# Editing a minibinder against a Roadblock/LAMTOR2 domain

A glutamate on one of the target's helices stands out at this site, meeting an arginine, a tyrosine and a phenylalanine of the starting binder. Nearby lie an exposed strand edge and a loop rich in charged residues. The target is a Roadblock/LAMTOR2 domain-containing protein from Nitrososphaeria, and the binder is a 68-residue minibinder. All structures and effects described here come from computation, not from experiment.

Target sequence: MKADQFTKNILDLNTNILFIGIVEKSGHLNISSQREALDKYLKGRNAELIISESAYAVDLRKGFSSPFGNLTSICYEYSSLRILIIPVKDHTLFLLLNKDVNTSDLIQQIYRIINSTKELDLYS

Starting binder: MKVEIEYDEEYDRYYVTLYDDDGEAIITLFFAGKEDADGKPLTQKVVYKDKTYKVTVQNGKATVEELN

Folding the sequences together gives this model.
């Protein structure tokens, strides 16, 4: 499965998913998917900082993997929205969510796609 | 779809804003200015309303094309 189809499949899991991005270890955004204009949330340098920092947050937390097991997700809970971050191989998924979403169920659905997908190409 | 590019000298970054056909700003993409220094194209992909777009920055200029 190519990266653009993967982001479309995740976006289609729930209408409360506003944005899904695949972030490289460097913090560079490779590909993203969205249904509507998001400039009010993802504008300018602030969008760069929020998105790039997701990869750095994952990298910082991997140091605890030996005693805690593998990091499966990070969730930032804001008053107006949520940010969900999921490590996948050497990449990071960055999701922007409306608050009306069951994050636990969504994480399980995302991992089901990841685990059932043969030859997921996050570089494409 | 249309693109506008801005260069931020303080952070050595290109910020590229995509606009849909109605003029709404879709997203701001970011590219490192150092990566543009050798003239090689820098690319990112955006899926918007089920269509895939390739955004390219080269020599301080931005373009967008729809992929099939």
């Amino acid at each position: 499965m190519k990266a653009d189809q993967f982001t479309k499949n995740i976006l289609d899991l729930n209408t409360n998913i506003l944005f899904i991005g695949i972030v490289e270890k460097s913090g560079h955004l490779n590909i993203s998917s969205q249904r509507e204009a998001l400039d009010k949330y993802l504008k300018g340098r602030n969008a760069e900082l929020i998105i790039s920092e997701s990869a750095y947050a994952v990298d910082l937390r991997k140091g605890f993997s030996s005693p805690f097991g593998n990091l499966t997700s990070i969730c930032y809970e804001y008053s107006s929205l949520r940010i969900l971050i999921i490590p996948v191989k050497d990449h990071t998924l960055f999701l922007l969510l409306n608050k009306d979403v069951n994050t636990s169920d969504l994480i399980q659905q995302i991992y089901r796609i990841i685990n059932s997908t043969k030859e997921l190409d996050l570089y494409s | 779809m249309k693109v506008e590019i801005e260069y931020d000298e303080e952070y050595d970054r290109y910020y590229v804003t995509l606009y849909d056909d109605d003029g709404e700003a879709i997203i701001t993409l970011f590219f490192a200015g150092k990566e543009d220094a050798d003239g090689k194209p820098l690319t990112q992909k955006v899926v918007y309303k089920d269509k895939t777009y390739k955004v390219t920055v080269q020599n301080g200029k931005a373009t967008v094309e729809e992929l099939n």

Each trial makes one edit to the working design, the best so far, and is compared with it.

## Trial 1: alanine 25 to serine

Changing binder alanine 25 to serine is predicted to impair binding. This loop alanine rests against target Asp39, and their backbones share a hydrogen bond. Serine still touches and hydrogen-bonds to Asp39, but the backbone pairing shifts to binder Ile26, which loses its hold on target Gln34. The hydroxyl apparently does not pay for that rearrangement.

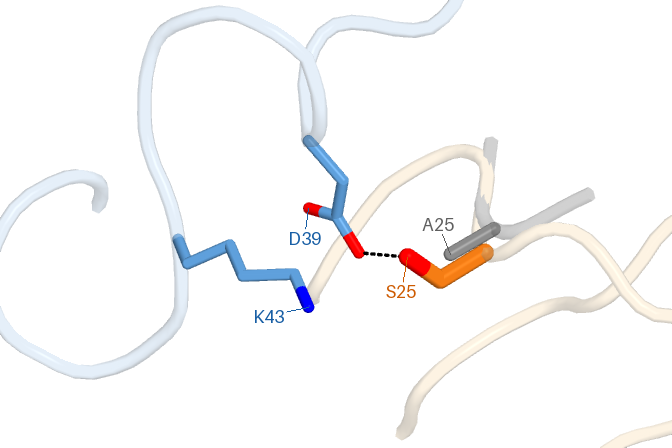
Alanine 25 to serine beside target Asp39 and Lys43, with the old side chain gray, the new one orange and target residues blue. Only one of the repeated predictions is pictured each time, with dashes for its possible hydrogen bonds; only those that persist from model to model count as bonds in the text.

## Trial 2: alanine 25 to proline

With binder alanine 25 changed to proline, predicted affinity decreases. Proline still lies against target Asp39, but the backbone hydrogen bond is gone. Its ring leaves no amide hydrogen to donate and restricts the loop's shape, either of which could explain the loss.

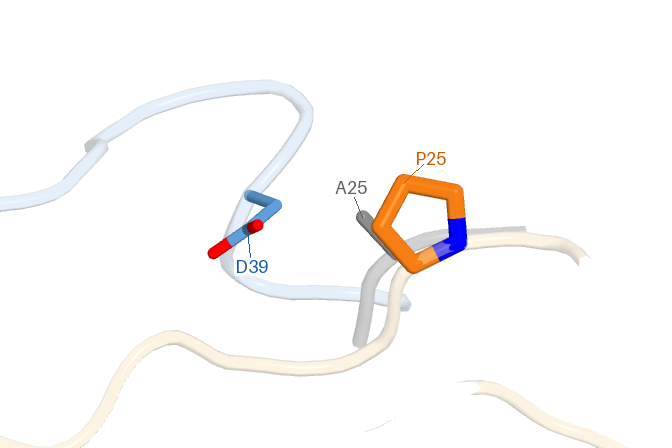
Alanine 25 to proline, with target Asp39.

## Trial 3: valine 46 to tyrosine

Binder valine 46 to tyrosine leaves predicted binding essentially unchanged. From the fourth strand, valine only grazes target Ser32 and Gln34, whereas tyrosine packs against both and hydrogen-bonds to Gln34. Losses elsewhere, including binder Ile26's packing on that same glutamine, may cancel the gain. Valine stays.

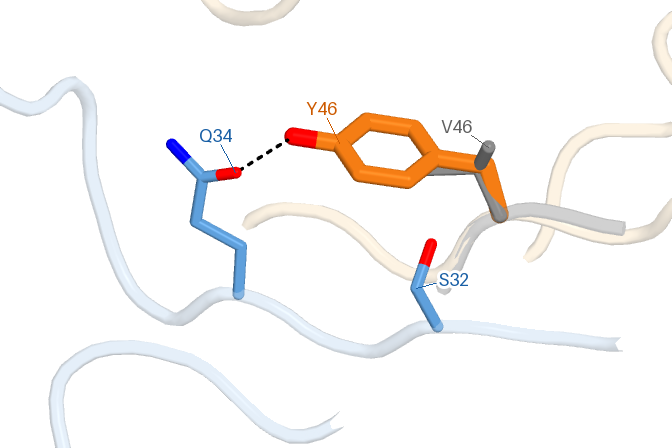
Valine 46 to tyrosine, with target Ser32 and Gln34.

## Trial 4: valine 47 to isoleucine

The edit of binder valine 47 to isoleucine is predicted to improve binding. Both residues pair through their backbone with target Ser32 and Gln34, and both pack against Asp4, Lys8 and Ser33. Isoleucine keeps the branched shape that suits a strand, and its extra carbon probably fills this space better.

Elsewhere, binder Ala25 gains a backbone bond to target Leu38 and contact with Lys43, while binder Thr52 loses its hydrogen bond to target Asp4. Ile47 enters the working design.

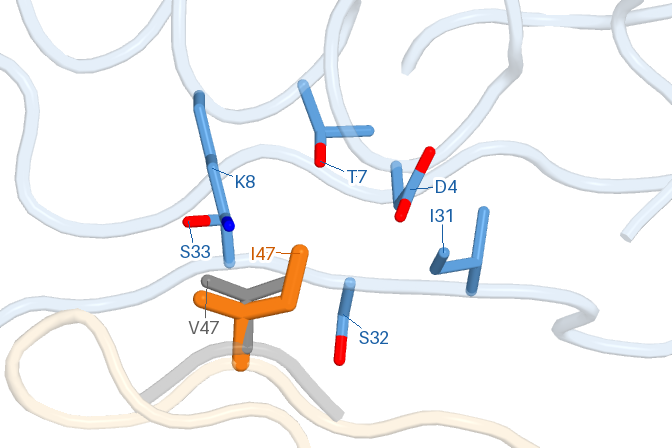
Valine 47 to isoleucine, with target Asp4, Lys8, Ser32 and Ser33.

## Trial 5: tyrosine 48 to tryptophan

Replacing binder tyrosine 48 with tryptophan reduces predicted binding. The tyrosine, on the fourth strand, lies across target Gln34, Arg35 and Glu36. Tryptophan trades Arg35 for Ala37, and binder Ala25 loses its backbone bonds to target Leu38 and Asp39. The larger ring seems to fit this loop less well.

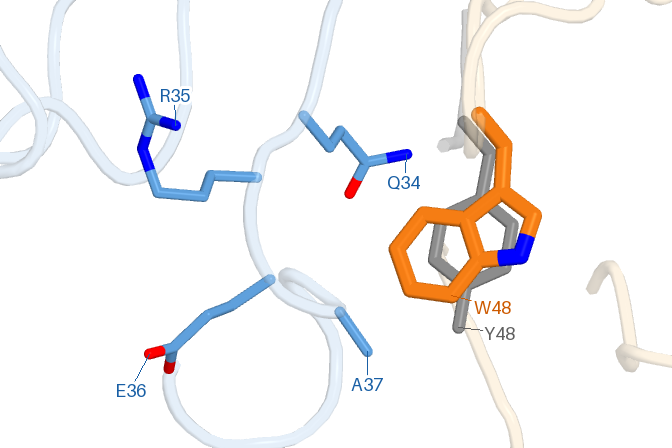
Tyrosine 48 to tryptophan, with target Gln34, Arg35, Glu36 and Ala37.

## Trial 6: phenylalanine 30 to leucine

After binder phenylalanine 30 becomes leucine, the design is predicted to bind much more weakly. From the third strand, phenylalanine covers Glu48 and Ile51 on the target helix, but leucine reaches only Glu48. Binder Tyr15 also loses its contacts with that glutamate. Hydrophobicity alone appears insufficient without the ring's reach and flat face.

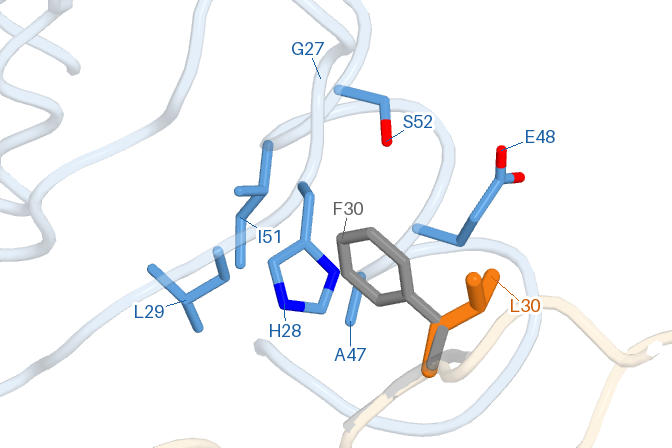
Phenylalanine 30 to leucine, with target Glu48 and Ile51 among the surrounding residues.

## Trial 7: aspartate 20 to isoleucine

Binder aspartate 20 to isoleucine ranks worse. This loop aspartate only brushes target Ala37, and isoleucine makes no lasting target contact, so direct contacts explain little. Binder Ala25 loses its backbone bonds to the target, suggesting that the aspartate helps shape the binder's own loop.

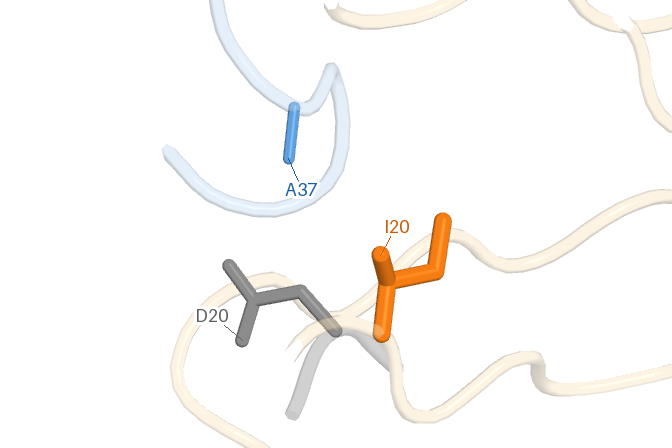
Aspartate 20 to isoleucine, with target Ala37.

## Trial 8: threonine 52 to tryptophan

When binder threonine 52 becomes tryptophan, the design ranks far worse. Threonine sits on the fifth strand, just within reach of target Lys8. The tryptophan variant yields no reliable model of the complex, so its contacts cannot be read. Crowding against the target helix is possible, but remains a guess.

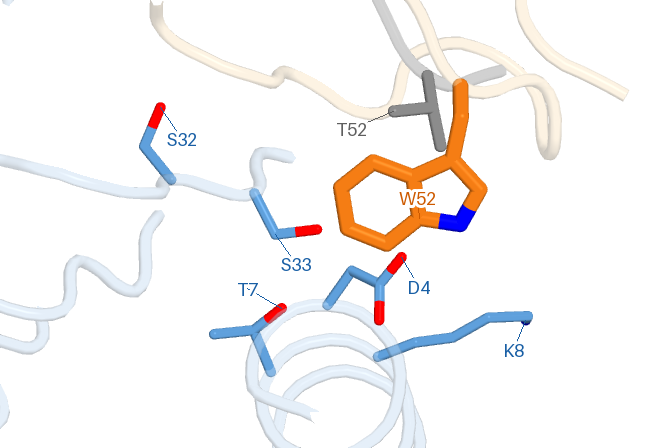
Threonine 52 to tryptophan, with target Asp4, Thr7 and Lys8 among the nearby residues.

## Trial 9: tyrosine 48 to methionine

Predicted affinity decreases with binder tyrosine 48 changed to methionine. Like tryptophan, methionine keeps target Gln34 and Glu36 but exchanges Arg35 for Ala37, and binder Ala25 again loses its backbone bonds. A bulkier ring and a flexible chain behave alike, which suggests that tyrosine's particular fit along Arg35 matters.

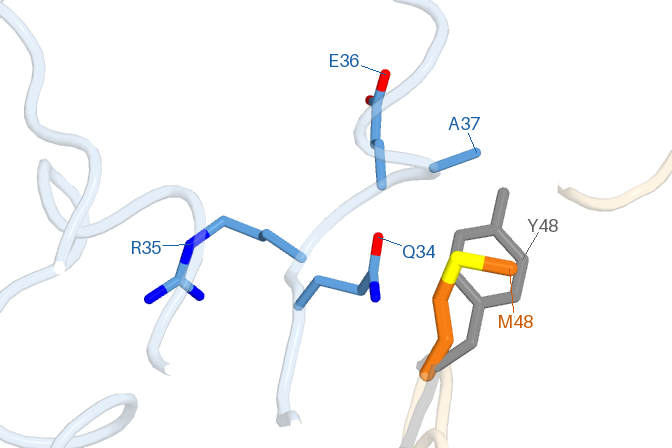
Tyrosine 48 to methionine, with target Gln34, Arg35, Glu36 and Ala37.

## Trial 10: glutamate 24 to lysine

With binder glutamate 24 changed to lysine, the design is predicted to bind much more tightly. The direct contacts hardly account for this: glutamate skims target Ala37, and lysine skims Ala37 and Asp39. Charge is a plausible reason, since a positive side chain replaces a negative one beside a target loop carrying Glu36 and Asp39.

Farther away, binder Asp8 forms a salt bridge with target Arg45 as binder Tyr11 leaves it. Binder Phe30 also reaches target Leu29, and binder Gln44 hydrogen-bonds to target His28. Lys24 joins Ile47 in the working design.

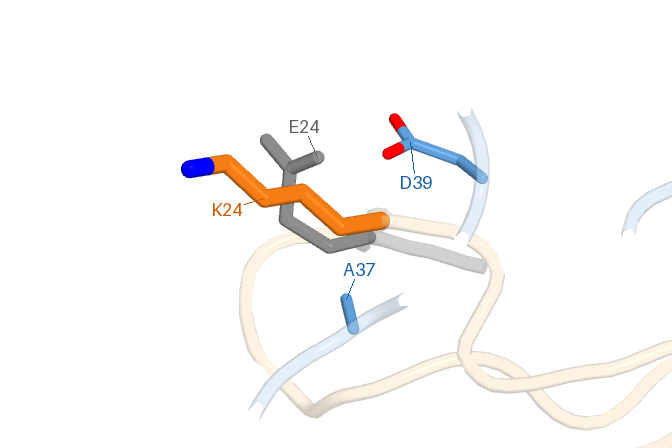
Glutamate 24 to lysine, with target Ala37 and Asp39.

## Trial 11: alanine 25 to isoleucine

Binder alanine 25 to isoleucine sharply reduces predicted binding. Isoleucine keeps alanine's backbone bonds to target Leu38 and Asp39 and its packing on Asp39 and Lys43, so local contacts do not explain the drop. The new links to target Arg45 and His28 from trial 10 disappear. Serine, proline and isoleucine together suggest that this loop prefers a small, nonpolar side chain with a free backbone amide.

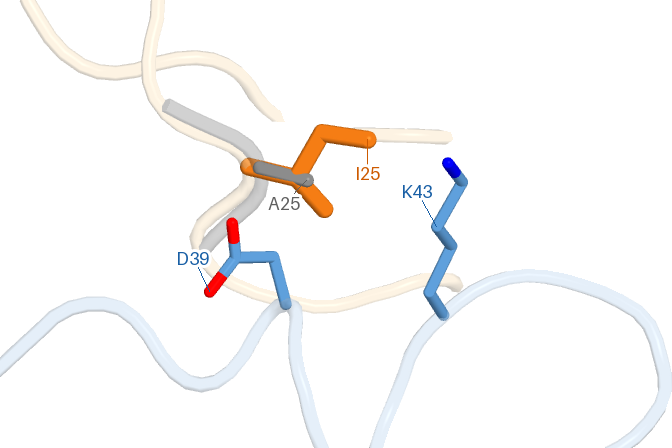
Alanine 25 to isoleucine, with target Asp39 and Lys43.

## Trial 12: isoleucine 26 to valine

Shortening binder isoleucine 26 to valine is predicted to impair binding. On the third strand, both residues pack against target Gln34 and hydrogen-bond through their backbone to Gln34 and Leu38. The smaller side chain may simply pack less snugly. The salt bridge from binder Asp8 to target Arg45 is also lost.

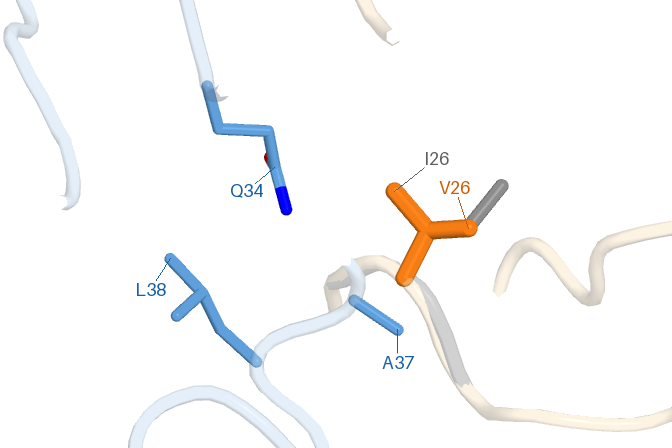
Isoleucine 26 to valine, with target Gln34, Ala37 and Leu38.

## Trial 13: isoleucine 47 to serine

Changing binder isoleucine 47 to serine lowers predicted affinity. Serine preserves the backbone pairing with target Ser32 and Gln34 and still touches Lys8 and Ser33, but no longer reaches Asp4. Since isoleucine outranks both valine and serine, nonpolar bulk seems useful here, even among polar neighbours.

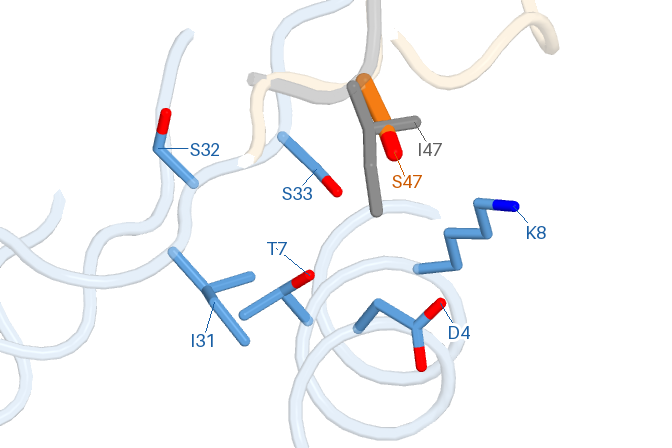
Isoleucine 47 to serine, with target Asp4, Lys8, Ser32 and Ser33.

## Trial 14: threonine 28 to serine

The design with binder threonine 28 changed to serine is predicted to bind more weakly. Both residues pair with the backbone of target Leu42, pack on Lys43 and Gly44, and hydrogen-bond to the Gly44 backbone. Threonine's methyl may add packing or steady the third strand. Binder Asp8 again loses its salt bridge, but this happens with several unrelated edits and may only reflect a fragile contact.

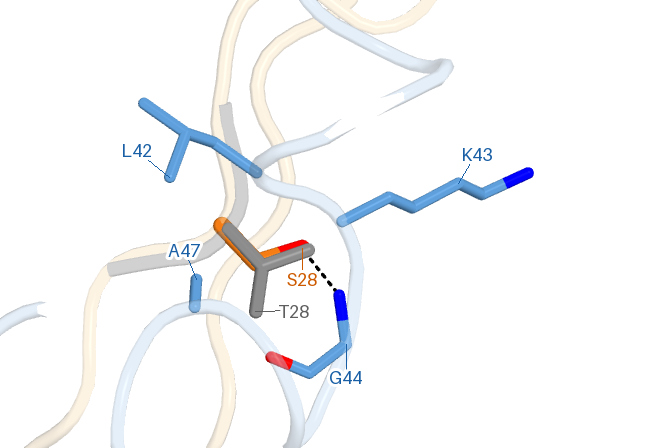
Threonine 28 to serine, with target Leu42, Lys43 and Gly44.

## Trial 15: tyrosine 15 to alanine

Predicted binding is greatly reduced by editing binder tyrosine 15 to alanine. From the second strand, tyrosine packs against target Arg45 and Glu48 and hydrogen-bonds to the glutamate, while alanine keeps no stable contact. Ring and hydroxyl go together, so their contributions cannot be separated. Binder Phe30 also loses target Leu29.

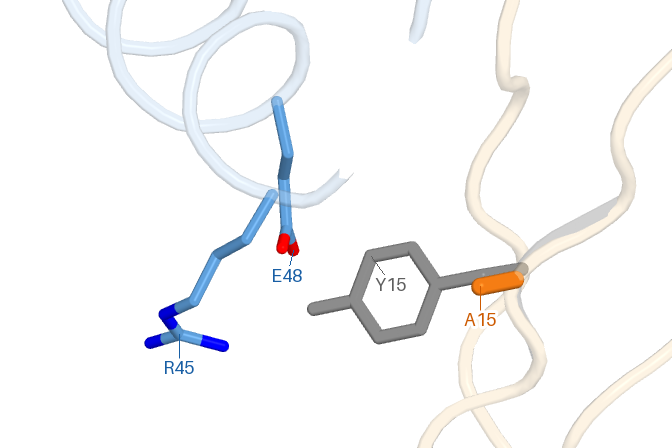
Tyrosine 15 to alanine, with target Arg45 and Glu48.

## Trial 16: isoleucine 26 to proline

Binder isoleucine 26 to proline ranks far worse. The packing on target Gln34 and the backbone bonds to Gln34 and Leu38 vanish, leaving only glancing contact with Ala37 and Leu38. Neighbouring binder Ala25 loses much of its grip too. Valine keeps those bonds and costs less, so proline's missing amide hydrogen and constrained backbone are likely causes.

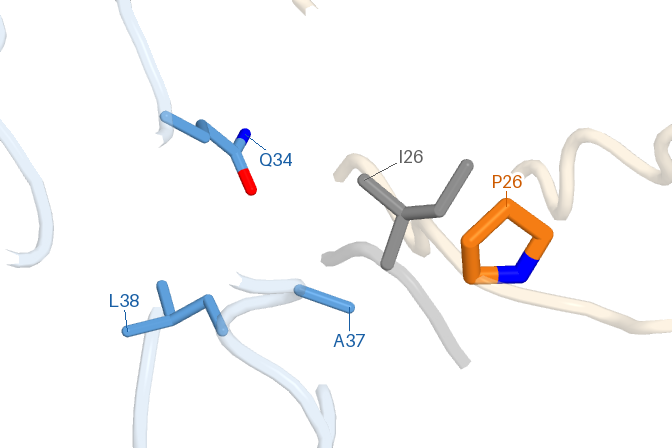
Isoleucine 26 to proline, with target Gln34, Ala37 and Leu38.

## The final design and what the target wants

The best design carries valine 47 to isoleucine and glutamate 24 to lysine. It ranks far better than the start, and its interface is predicted with confidence.

Final binder: MKVEIEYDEEYDRYYVTLYDDDGKAIITLFFAGKEDADGKPLTQKVIYKDKTYKVTVQNGKATVEELN

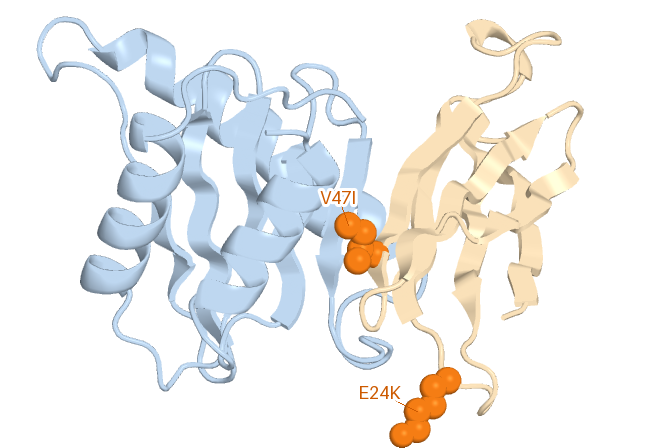
The final complex, with the target pale blue, the binder pale orange and the side chains that differ from the start as orange spheres.

At the target helix bearing Arg45, Glu48 and Ile51, the predictions favor aromatic side chains: binder Tyr15 for packing and a hydrogen bond, and Phe30 for reach. Binder Arg13 and Asp8 add salt bridges, though neither is tested directly.

Along the target strand from Asn30 to Gln34, the modelled interface rests on backbone pairing by binder Lys45, Ile47 and Lys49. The predictions prefer isoleucine at binder position 47 and tyrosine at 48, while position 46 accepts valine or tyrosine.

Beside the target loop from Arg35 to Gly44, they favor a binder with lysine at 24, alanine at 25, isoleucine at 26 and threonine at 28, supported by Asp20. They argue against proline where the backbone makes hydrogen bonds, a negative charge at 24, added bulk at 25 and, less certainly, tryptophan at 52. They also disfavor trimming side chains that already fit, even by a single methyl group.